# Fitting a minibinder to a Solibacillus metallo-endopeptidase

The surface this binder covers is a patch of strands rich in aromatic side chains, bordered by loops bearing acidic ones. It belongs to an ImmA/IrrE family metallo-endopeptidase from an unclassified Solibacillus, and the 77-residue binder lays two helices across it.

Target, possibly a single domain: MKRFWTYTECYVKELYEQLQIFSPEQLDMKIIAKKLDVKIFYWEEKSQGIIYDNMCAIFIDFRNSIEHQWQDFCHELAHVLLHIGIQDKLPKMYIEYQEHKANQFMYHAAIPTFMLDRLSIFDCSKHNIRLVQQIFHVEENFAIKRLNQYIQRRQSILNWNSLIALD

Starting binder: MSEEEDREEILEQLEEPLEELEEELEKLKKSGDGNEELIEVLEDLIKRLKRQIKRRESRLEDEFEDDFDDDDDDDDD

The two are predicted to dock like this:
């Protein structure tokens, strides 16, 4: 049975495997940044990724909770990895598209599908939301959005397989 | 228990990237191969960091003007 993963799911899995990150305990912002040769700095402004030729850095807004800082890191990491250029010269639709891609990467980098698959999570109950928060160290709303996305994808795959079997 | 110790730690965190960015900017200007866009980005980041540091230093000075500040005694006058 083939599993239909999205591009983002495959990209995140391949990235983490190259970094030898296989389990949630290994999801550490500083360790990931070091493995990618990305500098982490802290400041009192909105988190921001910087990429120019030989400089890759992510500034983390330390006014935010540790969970939010991790989510911020995953979001800005998308911009660094995708080499997104100066946005003020781009059409608004490209800017919105790039931010959409960064948000999708953020959710998957913080809570990877291949790690969720090992947890046998089948619904968006409060129990499972709390479990995801504890394991991946994310905020409640973040966990809710990611888990809904994950369950909806699995349900779509199951419905497709059921239609094929009924012939 | 000390808000002053937390503020000094925050200042050190802000100063660390400032030092690194100033070094990178100096190297870039010396090379003469000016990547003008990167120079502008680094200058903007440096200005923003200096503004944040100045804000924090102003708060620290205000706390020293209060008689409740114990930072001069290492805690045991």
């Amino acid at each position: 049975m083939k599993r239909f993963w999205t591009y983002t799911e495959c990209y995140v899995k391949e990235l983490y495997e190259q970094l030898q990150i296989f389990s949630p305990e290994q999801l550490d912002m500083k360790i990931i940044a070091k493995k990618l040769d990305v500098k982490i700095f802290y400041w009192e402004e909105k988190s921001q990724g910087i990429i120019y030729d030989n400089m890759c850095a992510i500034f983390i807004d330390f006014r935010n909770s540790i969970e939010h800082q991790w989510q911020d890191f995953c979001h800005e990491l998308a911009h660094v990895l995708l080499h997104i250029g100066i946005q003020d010269k781009l059409p608004k639709m490209y800017i919105e598209y790039q931010e959409h891609k960064a948000n999708q990467f953020m959710y998957h980098a913080a809570i990877p599908t291949f790690m969720l698959d090992r947890l046998s999570i089948f619904d968006c109950s409060k129990h499972n939301i709390r479990l995801v928060q504890q394991i991946f160290h994310v905020e409640e709303n973040f966990a809710i959005k990611r888990l809904n996305q994950y369950i909806q994808r699995r349900q779509s795959i199951l419905n497709w397989n059921s239609l094929i079997a009924l012939d | 228990m000390s808000e002053e110790e937390d503020r000094e730690e925050i200042l050190e965190q802000l100063e660390e990237p400032l030092e690194e960015l100033e070094e990178e900017l100096e190297k870039l200007k010396k090379s003469g191969d000016g990547n003008e866009e990167l120079i502008e980005v680094l200058e903007d980041l440096i200005k923003r960091l200096k503004r944040q540091i100045k804000r924090r230093e102003s708060r620290l000075e205000d706390e020293f003007e209060d008689d409740f500040d114990d930072d001069d005694d290492d805690d045991d006058d």

All structures and binding changes here are computed, not measured. Each step makes substitutions in the parent, the best binder so far, and is compared with it.

## P to I at position 17, E to I at position 37

How does an isoleucine in each helix fare? The modelled interface deteriorates. Binder P17 touches target F41, while I17 also reaches M55 and F59. But the pose shifts, position 37 loses target I86, and binder L14 leaves target W43 and F62, which may outweigh the gain.

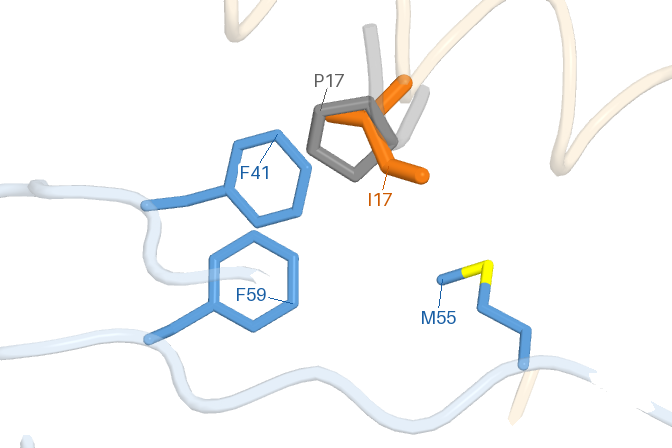
Position 17, P to I, by target F41, M55 and F59, with the old binder overlaid on the new pose (old side chain gray, new orange, target blue). Each close-up shows one of several predicted models, with close polar atoms joined by dashes; the description keeps to bonds found in a majority of the models.

## Q to R at position 52, R to N at position 56

What if helix 2's arginine moves one turn? The variant is far less likely to bind, by the model, and finds no reliable placement. In the parent, Q52 hydrogen-bonds to target E45 and the E44 backbone, and R56 forms a salt bridge with E44. Neutral asparagine cannot replace that charge pairing.

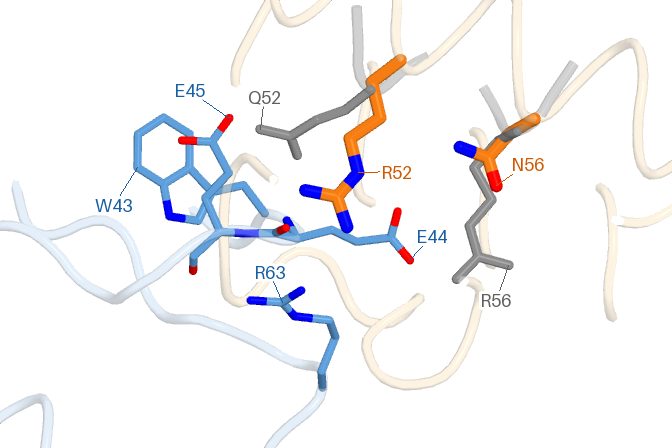
Q to R at 52 and R to N at 56, overlaid on the parent's pose by target E44 and E45.

## I to R at position 10, V to L at position 41

Do two longer side chains help? They are predicted to boost binding, and both carry forward. Binder R10 keeps isoleucine's contact with target F62. Binder V41 rests against target I50 and Y52, whereas L41 only grazes I50 and I51. The contacts do not explain the gain.

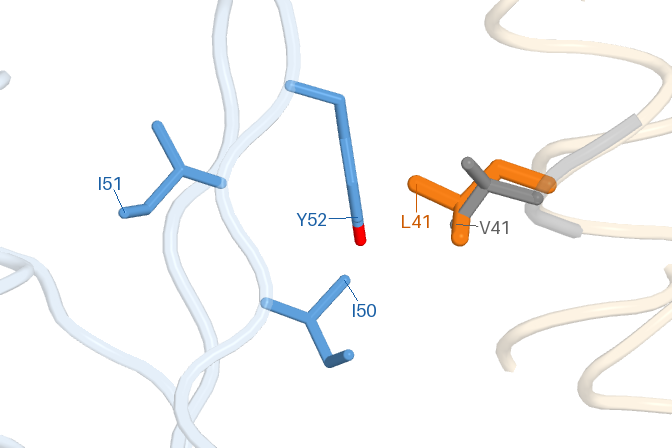
V to L at 41, by target I50, I51 and Y52.

## L to F at position 14, P to F at position 17

Does helix 1 benefit from two rings? They are predicted to destabilize the complex greatly. F14 trades target F62 for F41 and Y42, keeping W43, while F17 adds target K39 and A57. The pose shifts and binder R56 loses its salt bridge, suggesting too much bulk.

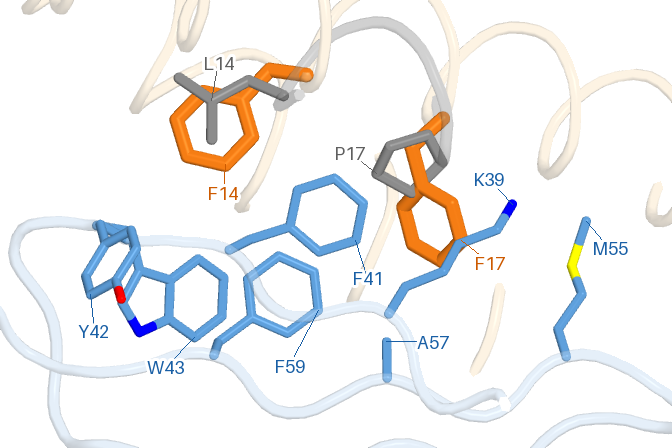
L to F at 14 and P to F at 17, by target F41, W43 and F59, with the old binder overlaid.

## L to A at position 14, R to H at position 56

What about shortening both side chains? The pair is predicted to be very harmful, leaving the binder's position uncertain. Alanine probably cannot span target W43 and F62 as leucine does, and mostly neutral histidine is a poor partner for target E44.

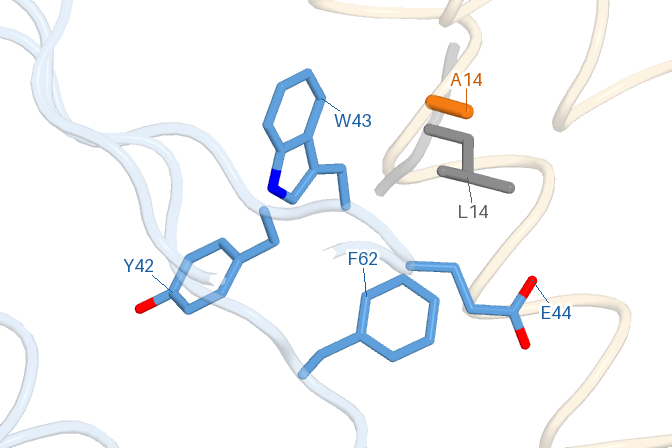
L to A at 14, overlaid on the parent's pose by target W43 and F62.

## L to E at position 38, Q to R at position 52, R to Y at position 56

How does helix 2 take rearranged charges? The modelled interface deteriorates sharply, with no dependable arrangement emerging. Binder L38 lies against target Y52 and D53, where glutamate might be repelled by the aspartate. Both parental partners of target E44 change too, so the cause is ambiguous.

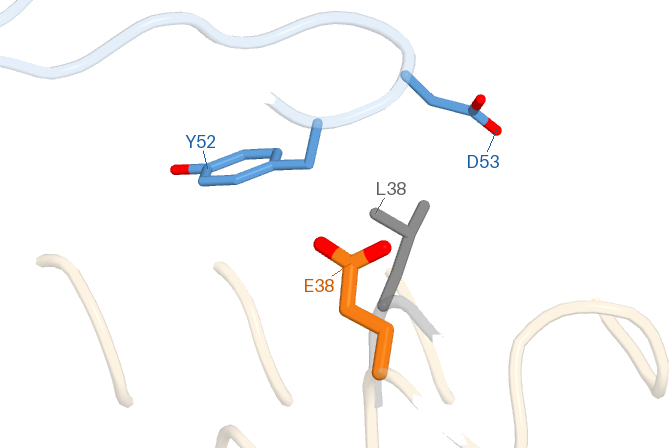
L to E at 38, overlaid on the parent's pose by target Y52 and D53.

## R to Y at position 10, P to L at position 17

Does a more hydrophobic helix 1 help? It is predicted to diminish binding severely, and no convincing complex results. The parent's R10 meets target F62, and its P17 meets F41 and F59. Leucine may crowd that spot, though the tyrosine could also be responsible.

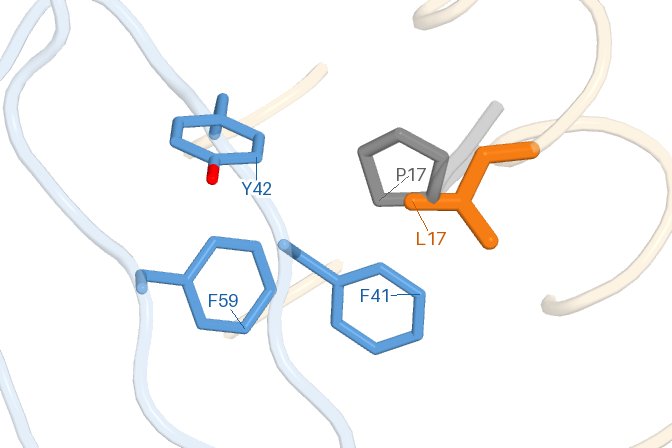
P to L at 17, overlaid on the parent's pose by target F41 and F59.

## Q to L at position 13, L to V at position 21, Q to Y at position 52

Can these three be replaced together? By the model, binding becomes much less likely and the pose is unresolved. In the parent, Q13 touches target Y42 and L21 skims Y52 and F59. Tyrosine at 52 probably cannot reproduce glutamine's hydrogen bonds to target E44 and E45.

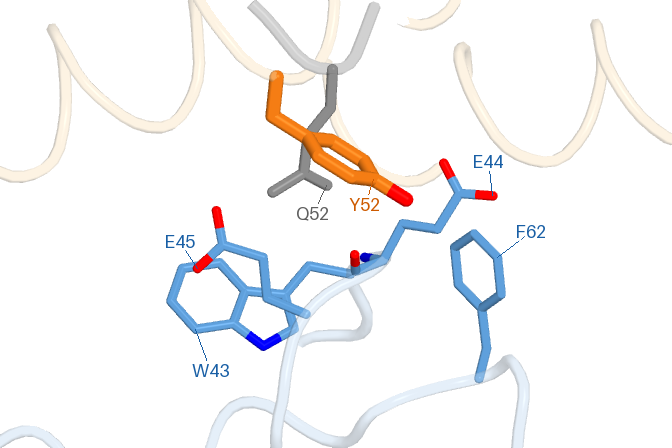
Q to Y at 52, overlaid on the parent's pose by target E44 and E45.

## L to W at position 41, L to F at position 45

Do aromatics suit helix 2? They are predicted to destabilize the complex. W41 now presses on target I50 and I86, and F45 adds Q48 and F59 to leucine's W43 and I50. Yet the pose moves, pulling binder R10 and L14 off target F62. Local gains apparently cost fit elsewhere.

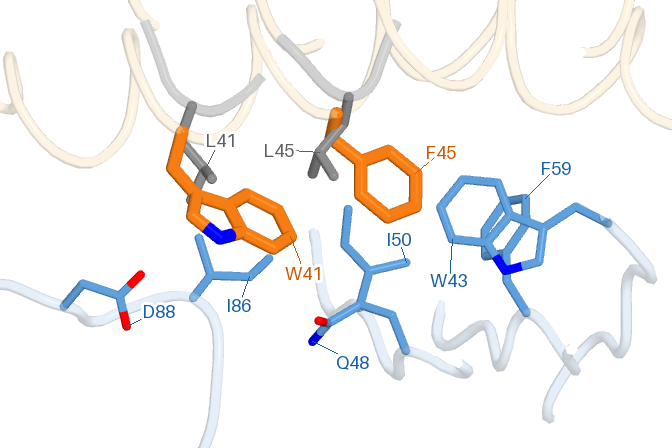
L to W at 41 and L to F at 45, by target W43, I50 and I86, with the old binder overlaid.

## P to A at position 17, L to S at position 38

What do two small residues do? The modelled interface improves, giving a new parent. A17 keeps target F41 but releases F59, and binder L21 settles against both. S38 still touches target Y52 and now hydrogen-bonds to the D53 backbone. That bond may help, as may removing proline from a helix.

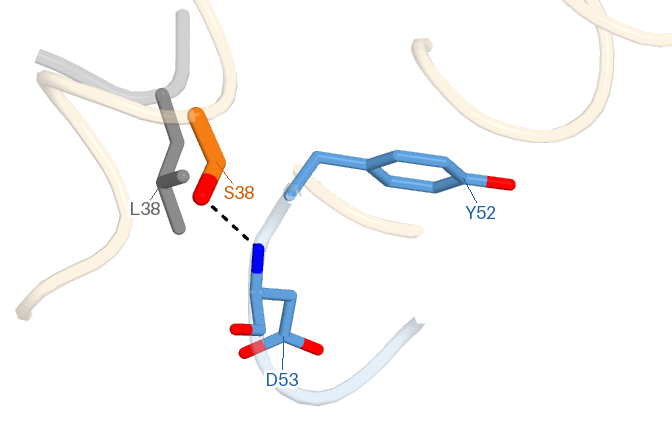
L to S at 38, by target Y52 and D53.

## E to Y at position 16, L to I at position 21, D to N at position 70

What follows when two acids go and a leucine changes shape? The set is predicted to be helpful, and all three are kept. Y16 reaches target F41, where glutamate had no lasting contact. I21 retains target F41 and F59, and position 70 stays off the interface. The added aromatic contact is a plausible, unisolated cause.

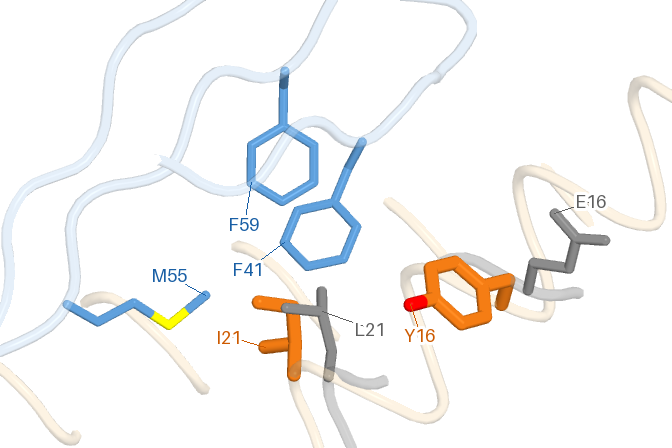
E to Y at 16 and L to I at 21, by target F41, M55 and F59.

## E to D at position 20, E to G at position 61

Can two glutamates be trimmed? Doing so is predicted to diminish binding greatly. Shorter D20 loses target F41, as does binder Y16. Position 61 has no stable contact either way, but glycine may loosen helix 2.

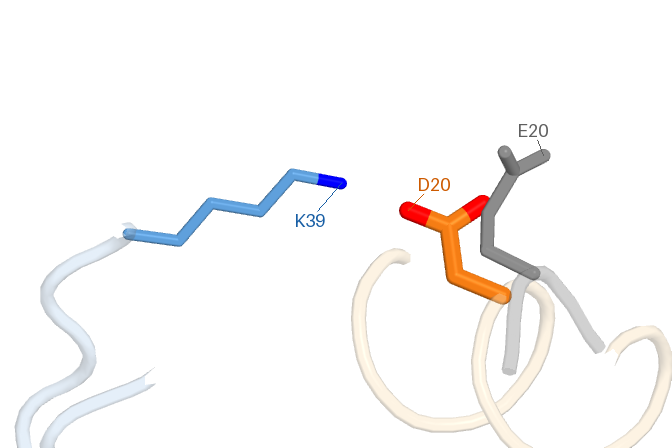
E to D at 20, by target K39, with the old binder overlaid.

## L to A at position 14, E to H at position 20, I to L at position 21

How does helix 1 take this combination? The variant is less likely to bind, by the model. H20 preserves contact with target F41, but L21 gives it up, keeping only F59. A14 loses target W43 and F62 and merely brushes Y42. Thinner hydrophobic packing is the likely cost.

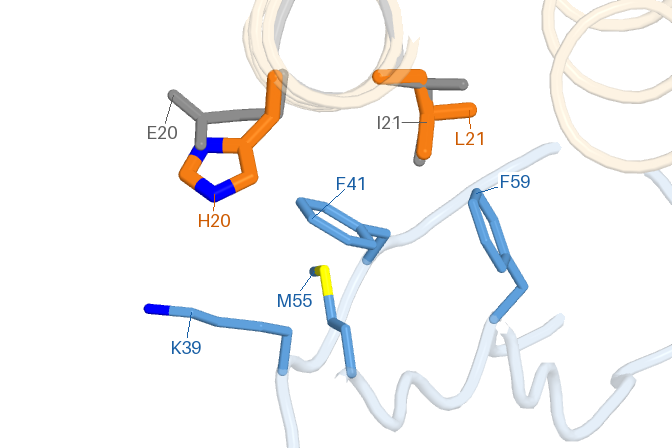
E to H at 20 and I to L at 21, by target F41 and F59.

## R to L at position 48, R to H at position 59

Are these arginines dispensable? Replacing them is predicted to be harmful. L48 still touches target W43 but lacks arginine's salt bridge to E45 and hydrogen bond to Q48. Binder Q52 also loses its bond to target E45. Position 59 has no steady partner before or after, pointing tentatively to 48.

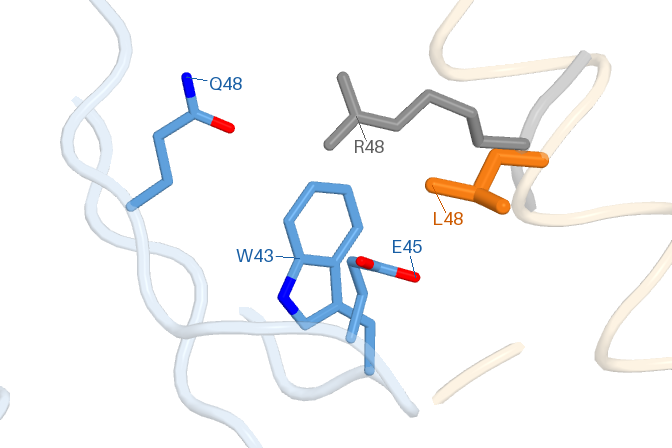
R to L at 48, by target W43, E45 and Q48.

## S to T at position 2, N to P at position 35

Do loop substitutions matter? These are predicted to be harmless but no real help, so the parent stays. Position 2 remains out of contact, while P35 rests on target D53, which asparagine only grazes.

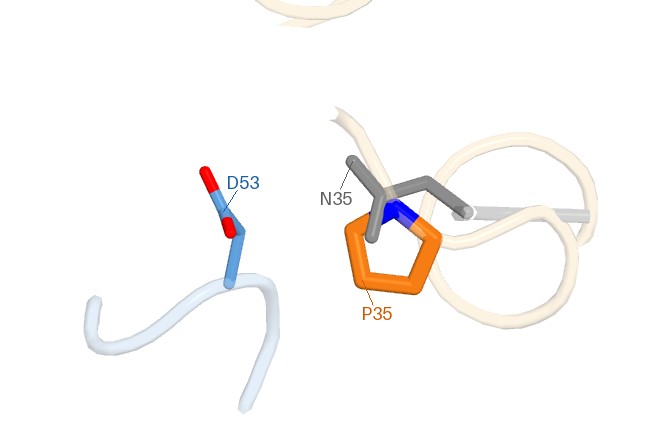
N to P at 35, by target D53.

## L to A at position 49, R to H at position 56

Can helix 2 manage with shorter residues here? The modelled interface deteriorates drastically. A49 loses target W43 and F59, and H56 loses both the E44 salt bridge and contact with F62. Hydrophobic packing and charge pairing go together, so their shares are unknown.

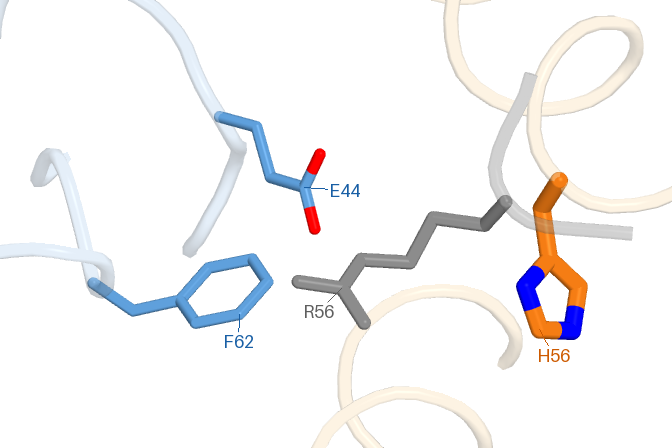
R to H at 56, by target E44 and F62.

## What the target asks of a binder

The best design carries R10, Y16, A17, I21, S38, L41 and N70. By the model, it is far more likely to bind than the start, and its interface is confidently predicted.

Final binder: MSEEEDREERLEQLEYALEEIEEELEKLKKSGDGNEESIELLEDLIKRLKRQIKRRESRLEDEFEDDFDNDDDDDDD

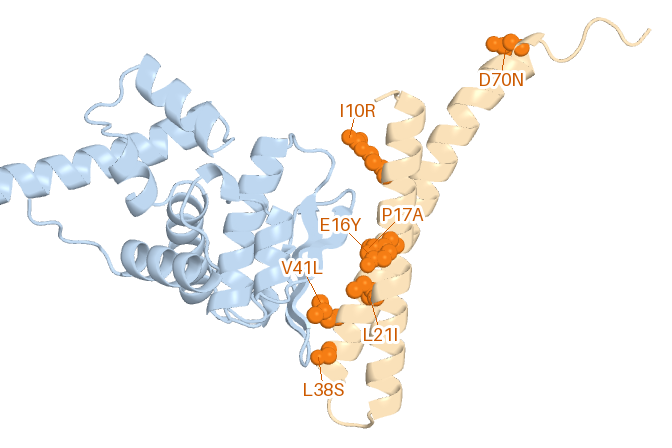
The final complex, target pale blue and binder pale orange, with changed side chains as orange spheres.

The predictions favor medium aliphatic side chains at binder positions 14, 21, 41, 45 and 49, covering target F41, W43, I50, F59 and F62. Around target F41, they favor a small residue at 17, tyrosine at 16 and enough reach at 20. At the acidic edge, they favor binder R48, Q52 and R56 against target E44 and E45.

Because substitutions come in groups, these preferences are inferences. The predictions argue against bulk at 17, large rings at 14, 41 and 45, alanine at 14 or 49, and removing the acidic loop's polar partners.